Interviewer: The target, the HTH-type transcriptional regulator SarZ from Clostridium, has a lone tryptophan among the aromatic residues of its site.

The target sequence is MFNNKNIFENSNITQYICVFYKDFKRYCEEKLKPYNLTNGLYYYLIFIYKKPGSKLNEISKSLNLDKAQTTRSIQKLIDYGYVRKEVNEHDKKSFNVYLTEIGRDIMNKIINLFSEWEEEKLIKNFSKEERELLQVLVQKAFKNI

The starting minibinder, 63 residues long, is MKKYPFPFFFLILALAVVIISRGGGDFDFDDDDFDGLDSESKTKALISIALLFFEIYIDLQKQ

Folding the sequences together gives this model.
Amino acid sequence: MFNNKNIFENSNITQYICVFYKDFKRYCEEKLKPYNLTNGLYYYLIFIYKKPGSKLNEISKSLNLDKAQTTRSIQKLIDYGYVRKEVNEHDKKSFNVYLTEIGRDIMNKIINLFSEWEEEKLIKNFSKEERELLQVLVQKAFKNI
Amino acid sequence: MKKYPFPFFFLILALAVVIISRGGGDFDFDDDDFDGLDSESKTKALISIALLFFEIYIDLQKQ
């Protein structure tokens, strides 16, 4: 009889990681729905938070996202009041984008949401030593990227 | 002073995406946020976003 724990020990760790990824996406979509922020939209907020004053082509290139999609997404963020653009009437070719004050406030909520999911769903039952070890192991794996 | 927790899931997701892309896996990203991109392009976008989150984490550790 071989229907023991070895079946789970043979499970691909990638499959477990994918389950966590899907749960995180679902969690974020539910929590951000009142703010009109899909997962695809708040990625642009994160970029602008890190690199205020960026141009749209810099954003799409850095994120490997489509230029037309980037333009539409930034316009939605402007319409929702999270992003503003600066127009230089003497510089005819480009707009620089920044977070509004409301956009900065929502970014703080987004960052806390990530940490809340991690604590509630990923590491809640871990000891301090297990949490530290996981962080080290994940960082070592990330260096291969 | 309390530090923001490291968001382990983004590092894990970046690793999973790279592994799946190299192995030709059947992982189904239900990610309509990137409509119009093929699977390889979606993978590159997710890696770029994960690296962006890692930069945010580094900035928060400086506080």

How do they meet?

Designer: The binder's first helix reaches that tryptophan, target Trp117, its second helix lies along target Tyr43 and Ile46, and an acidic loop connects them. Every structure here is computed, and every verdict on binding is a prediction from a modelled interface, with nothing measured. Each candidate mutates the incumbent, the best binder so far.

Interviewer: Take Pro5 to Gly, Ile19 to Val and Tyr57 to Ala. The originals only graze the target. Does binding get worse or better?

Designer: Most likely neither, by prediction, so the incumbent stays. The pose shifts and binder Val19 settles against target Thr14, while the other new residues find no lasting partner.

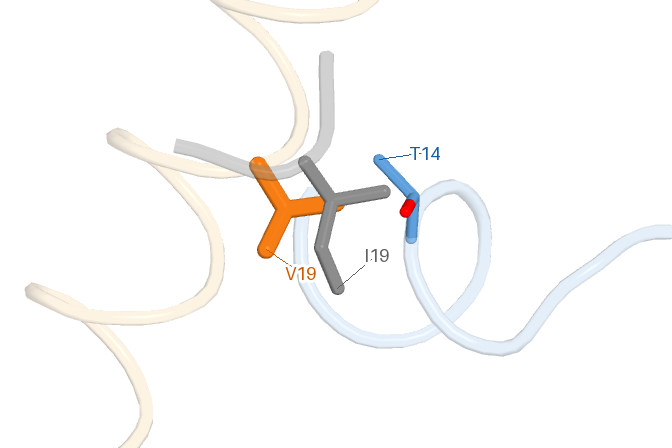
Binder Ile19 to Val is shown beside target Thr14, with the old side chain gray, the new one orange and the target blue. Only one of the repeated predictions is pictured each time, with dashes for its possible hydrogen bonds; the description keeps to bonds found in a majority of the models.

Interviewer: Consider Pro7 to Ala, Leu51 to Lys, Phe53 to His and Ile56 to Leu. In the second helix, Phe53 meets target Tyr43, Ile46 and Phe114, and Ile56 meets target Ile46, Tyr49 and Lys50. True or false: this candidate binds less tightly.

Designer: False; it is predicted to bind more tightly and becomes the incumbent. His53 keeps the ring's neighbours and adds a hydrogen bond to target Tyr42. Ala7's backbone bonds to target Glu118, Lys51 reaches target Ile145, and Leu56 retains target Ile46 and Tyr49. The added polar bonds may help, but no mutation is isolated.

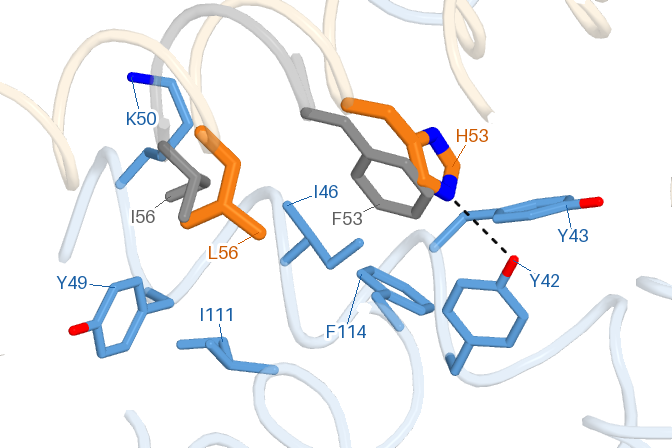
Binder Phe53 to His and Ile56 to Leu appear among target Tyr42, Tyr43, Ile46 and Tyr49.

Interviewer: Binder Phe9 currently lacks a steady partner, while Leu56 rests on target Ile46 and Tyr49. Do Phe9 to Met and Leu56 to Glu sacrifice binding strength?

Designer: Yes, a great deal in the prediction, so both are dropped. Glu56 forms a salt bridge with target Lys50 but leaves Ile46. A charge probably suits that greasy patch poorly, though Met9 may contribute.

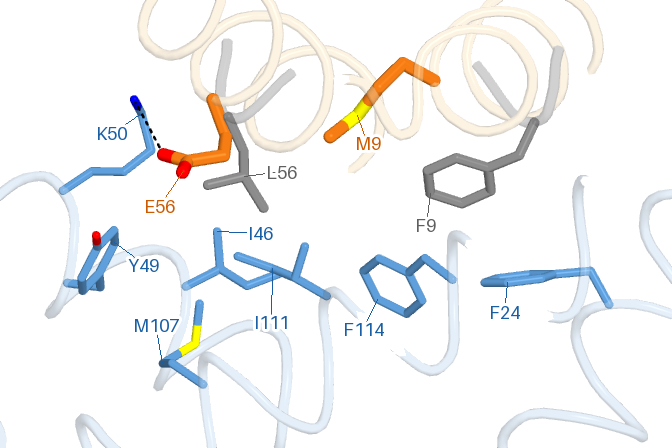
Binder Leu56 to Glu and Phe9 to Met appear with target Phe24, Ile46, Tyr49 and Lys50.

Interviewer: Is binding worse or better with Met1 to Asp, Leu13 to Met and His53 to Ile? Only His53 has steady contacts, including its bond to target Tyr42.

Designer: Most likely neither; predicted binding is level and the incumbent stays. Ile53 merely brushes target Ile46, while Met13 gains target Phe142 and Ile145. Either that gain offsets the loss, or the histidine matters less than it appears to.

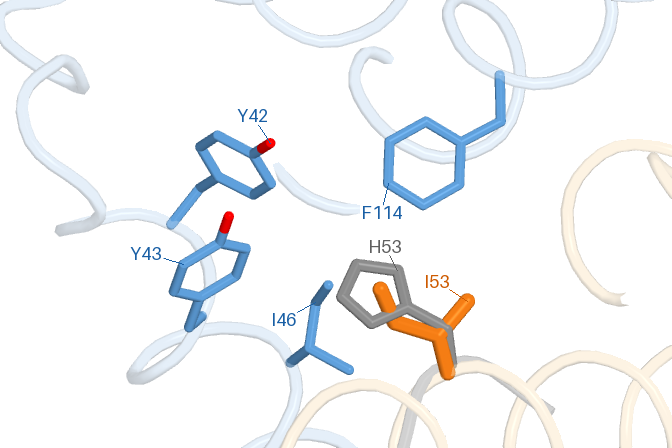
Binder His53 to Ile is drawn with target Tyr42, Tyr43, Ile46 and Phe114.

Interviewer: Now Phe6 to Met, Ile19 to Lys and Leu56 to Gln. Phe6 touches target Glu118, Ile19 is free, and Leu56 covers target Ile46 and Tyr49. True or false: binding weakens.

Designer: True in the model, so the incumbent holds. The pose shifts and Met6 reaches target Leu134, Gln135 and Val138, but Gln56 loses target Ile46. That again suggests a hydrophobic preference at binder position 56.

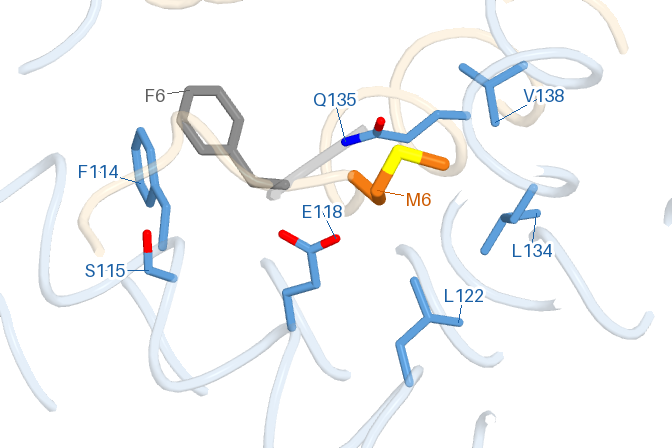
Binder Phe6 to Met is shown near target Glu118, Leu134, Gln135 and Val138.

Interviewer: Ala16, in the binder's first helix, has no stable contact. Does Ala16 to Met sacrifice strength?

Designer: No, predicted strength is preserved, and the incumbent is unchanged. The longer side chain reaches target Ile17 and Tyr21, but the extra contact brings no evident benefit.

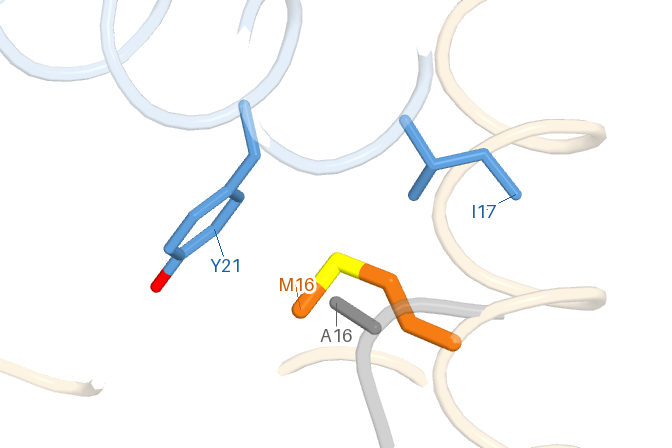
Binder Ala16 to Met appears beside target Ile17 and Tyr21.

Interviewer: Binder Tyr4 leans on target Ile111, and Phe10 skims target Val138. Do Tyr4 to His and Phe10 to Val make binding worse or better?

Designer: Better, the prediction says, and both carry forward. His4 has no steady partner, but Val10 nestles against target Val138 and Phe142, and binder Phe8 gains target Phe20. A smaller side chain may let the first helix seat more closely.

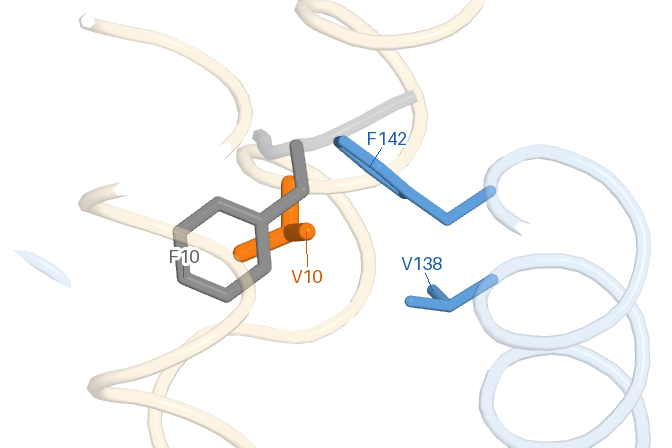
Binder Phe10 to Val is drawn against target Val138 and Phe142.

Interviewer: Binder Phe9 now touches target Phe24 and Trp117, with a backbone bond to Glu118. True or false: Phe9 to Pro loosens binding.

Designer: False; modelled binding tightens, giving a new incumbent. Pro9 gives up that bond but fits against target Phe24, Phe114, Trp117 and Glu118. Proline is often tolerated in a helix's first turn, where its rigid ring may steady the binder against these aromatics.

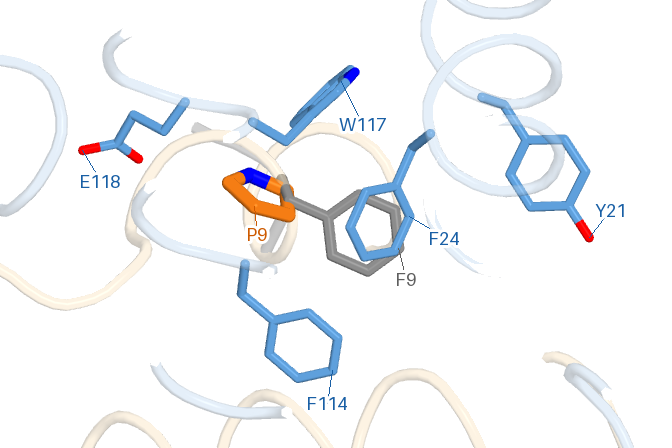
Binder Phe9 to Pro sits among target Phe24, Phe114, Trp117 and Glu118.

Interviewer: Binder Phe6 meets target Phe114, Phe54 covers target Val138, Gln139 and Phe142, and Asp59 pairs with target Lys50. Do Phe6 to Leu, Phe54 to Ile and Asp59 to Glu sacrifice strength?

Designer: Yes, computed strength falls, so none is kept. The pose shifts, Leu6 moves to target Glu118 and Gln135, Ile54 retains only target Phe142, and Glu59 loses the salt bridge. Any of these seemingly conservative mutations could be responsible.

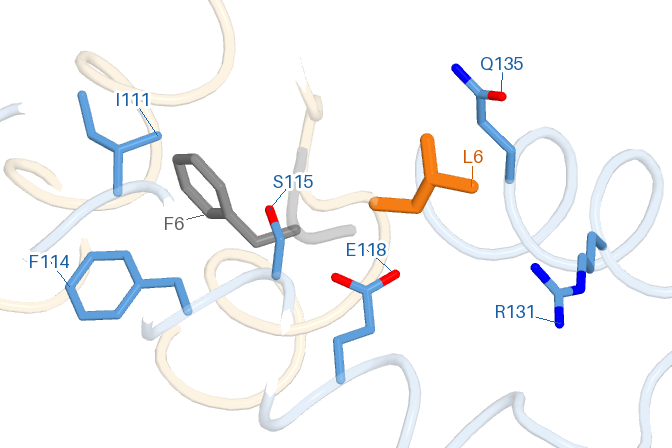
Binder Phe6 to Leu appears near target Phe114, Glu118 and Gln135.

Interviewer: Take Asp33 to Pro, Leu46 to Phe and Ile47 to Glu. In the binder's loop, Asp33 bonds with target Lys25, Gly40 and Tyr43. Leu46 touches target Tyr21, and Ile47 grazes target Ile145. Worse or better?

Designer: Better, most likely, and on that prediction it becomes the incumbent. Pro33 lies against target Gly40, Tyr43 and Leu65, Phe46 keeps target Tyr21, and Glu47 engages target Ile145. A stiffer loop may repay the lost polar bonds, though the credit cannot be divided.

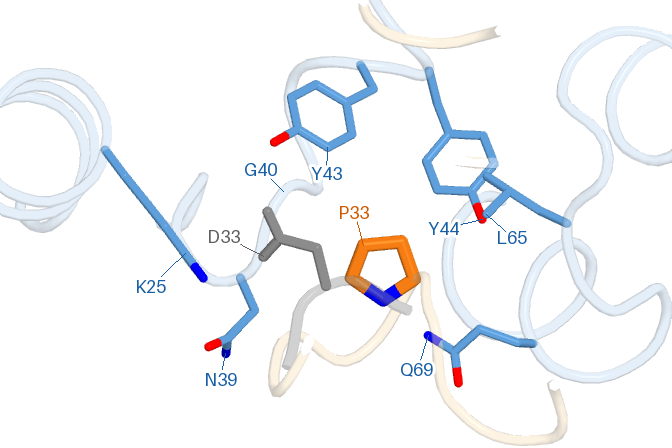
Binder Asp33 to Pro is shown with target Lys25, Gly40, Tyr43 and Leu65.

Interviewer: Next are Lys2 to Leu, Phe8 to Leu and Ile49 to Phe. Lys2 hardly engages, Phe8 contacts target Phe20, Trp117, Glu118, Leu122 and Leu134, and Ile49 meets target Tyr43. True or false: this binds less tightly.

Designer: True, as predicted by the model; the incumbent stays. Phe49 adds target Tyr42, but Leu8 loses target Phe20 and Leu134. Leucine probably cannot span that pocket as the ring does.

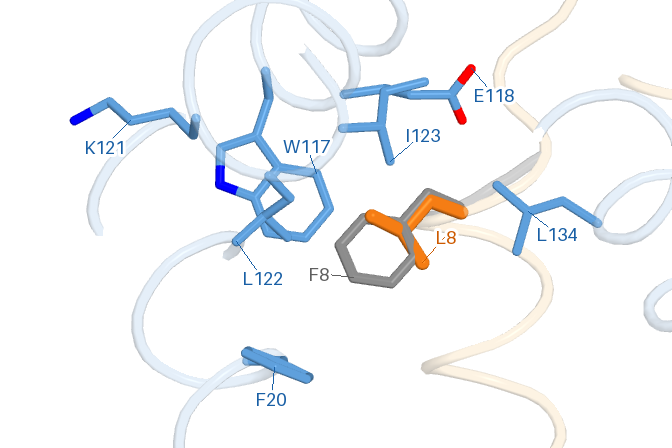
Binder Phe8 to Leu appears among target Phe20, Trp117, Leu122 and Leu134.

Interviewer: Do Phe8 to Gln, Ile19 to Asn and Asp35 to His sacrifice strength? Phe8 fills that pocket, Ile19 touches target Thr14 and Ile17, and Asp35 skims target Asp66 and Gln69.

Designer: Yes, the expected loss is large, and all are discarded. The pose shifts, Gln8 keeps only target Glu118, and Asn19 scarcely reaches target Ile17. Polar amides likely make poor substitutes at these hydrophobic contacts.

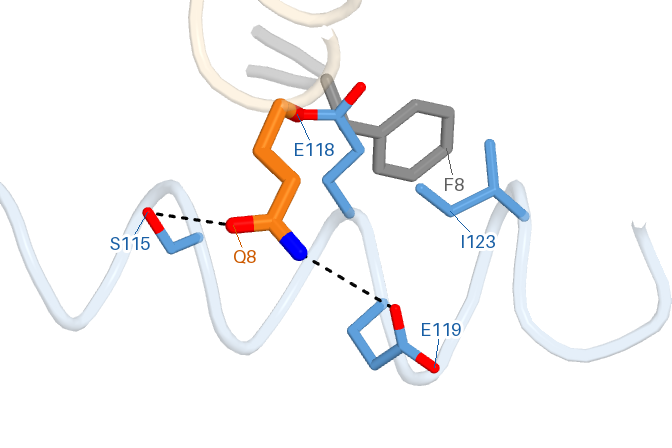
Binder Phe8 to Gln is shown near target Ser115, Glu118 and Ile123, with the old binder laid onto the new pose.

Interviewer: What about Lys3 to Gln, Phe8 to Ile and Lys51 to Glu? Lys3 is free, Phe8 adjoins target Trp117, and Lys51 lies on target Phe142 and bonds to the backbone of target Ile145. Worse or better?

Designer: Worse, by prediction, so nothing changes. Ile8 misses target Phe20 and Trp117, and Glu51 disengages. Both losses plausibly matter, and glutamate cannot donate the hydrogen bond that lysine does.

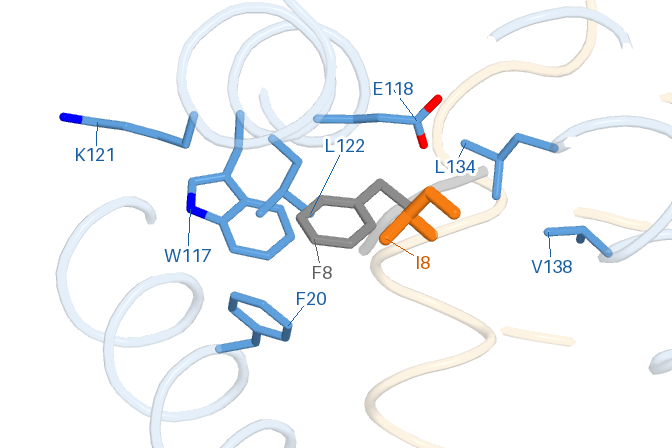
Binder Phe8 to Ile is drawn with target Phe20, Trp117, Glu118 and Leu134.

Interviewer: Consider Val10 to Pro, Ala14 to Gln and Phe54 to Leu. The originals all touch target Phe142. True or false: binding loosens.

Designer: True, and greatly in the model, so the incumbent remains. The pose shifts, Pro10 moves to target Phe114, Gln14 meets target Val138 and Phe142, and Leu54 almost loses contact. Proline deeper in the helix, crowding at position 14 or the missing ring could each contribute.

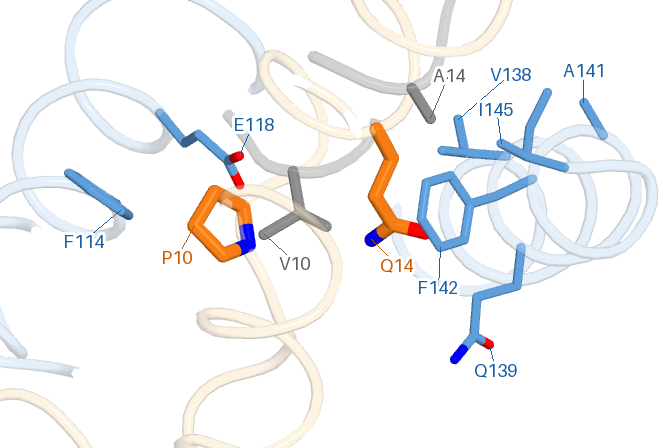
Binder Ala14 to Gln and Val10 to Pro appear with target Phe114, Val138, Ala141 and Phe142.

Interviewer: Do His4 to Tyr, Asp35 to Lys, Ala45 to Ser and His53 to Pro sacrifice strength? His4 and Asp35 make glancing contacts, Ala45 touches target Asn64, and His53 bonds to target Tyr42.

Designer: Yes, predicted strength drops sharply, and the candidate is set aside. The model cannot place this binder reliably, so contacts offer no explanation. A proline in the middle of the second helix may disrupt it.

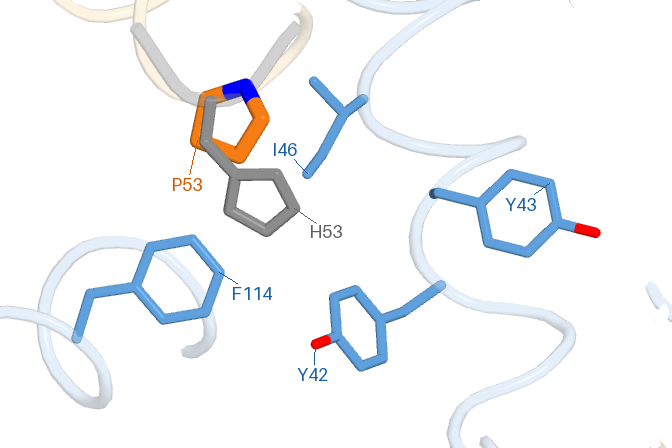
Binder His53 to Pro is shown with target Tyr42, Tyr43, Ile46 and Phe114.

Interviewer: Now Asp32 to Asn, Phe46 to Trp and Lys51 to Leu. Asp32 forms a salt bridge with target Lys76, Phe46 meets target Tyr21, and Lys51 holds target Phe142 and Ile145. Is binding worse or better?

Designer: Worse, the model suggests, leaving the incumbent in place. Asn32 bonds to target Gln69 but loses the salt bridge, Trp46 keeps target Tyr21, and Leu51 releases target Ile145. Removing those charged groups is a plausible cause.

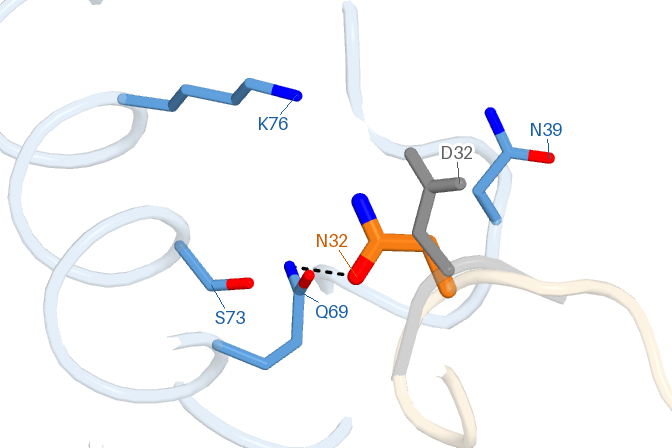
Binder Asp32 to Asn appears beside target Asn39, Gln69, Ser73 and Lys76.

Interviewer: Take Pro5 to Asn, Ala16 to Met and Asp32 to Glu. Pro5 grazes target Ser115 and Glu118, Ala16 grazes target Ile17, and Asp32 engages target Asn39, Gln69 and Lys76. True or false: this binds less tightly.

Designer: False; it is expected to bind more tightly and takes over. Glu32 keeps the salt bridge, touches target Leu41, and hydrogen-bonds to target Gln69, Ser73 and, backbone to backbone, Asn39. Asn5's backbone bonds to target Ser115, and Met16 covers target Ile17, Cys18 and Tyr21. Since Met16 alone is neutral in an earlier incumbent, glutamate's longer reach is an appealing explanation, though unproven.

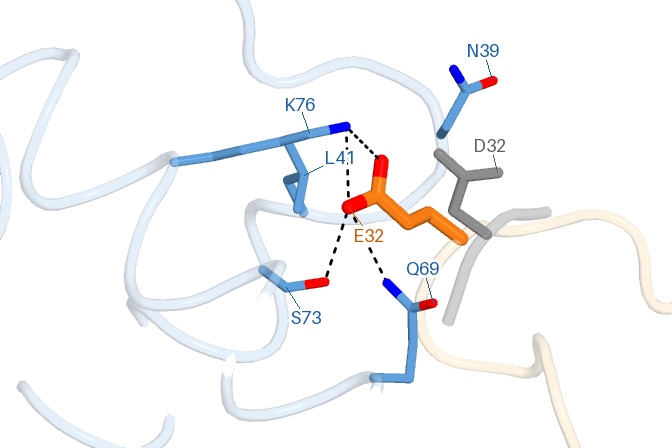
Binder Asp32 to Glu is drawn with target Asn39, Leu41, Gln69, Ser73 and Lys76.

Interviewer: Which design is best overall?

Designer: That candidate, which has a confidently modelled interface and is predicted to bind far better than the start. Its sequence is MKKHNFAFPVLILALMVVIISRGGGDFDFDDEPFDGLDSESKTKAFESIAKLHFELYIDLQKQ

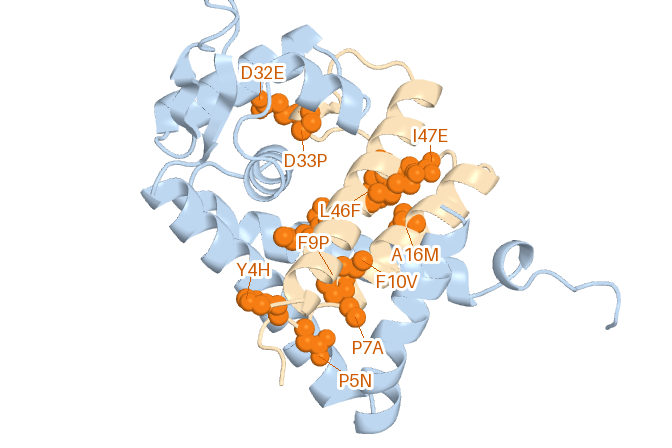
The whole final complex shows the target in pale blue and the binder in pale orange, with side chains that differ from the start as orange spheres.

Interviewer: What does this target want from a binder?

Designer: In the binder's first helix, the predictions favor phenylalanine at position 8 against target Phe20 and Trp117, proline at 9, and compact hydrophobic residues at 10 and 14 facing target Phe142. In the loop, they favor a long acid at 32 for target Lys76 and proline at 33 against target Tyr43.

In the second helix, they favor lysine at 51 for target Ile145, phenylalanine at 54 on target Phe142, and a hydrophobic residue at 56 over target Ile46. Histidine suits 53 beside target Tyr42, though a candidate with isoleucine ties.

Only Pro9's predicted benefit is isolated; the rest is inferred from grouped mutations. On that evidence, avoid replacing the rings at 8 and 54, removing the charges at 32 and 51, making 56 polar, or putting proline deeper into either helix.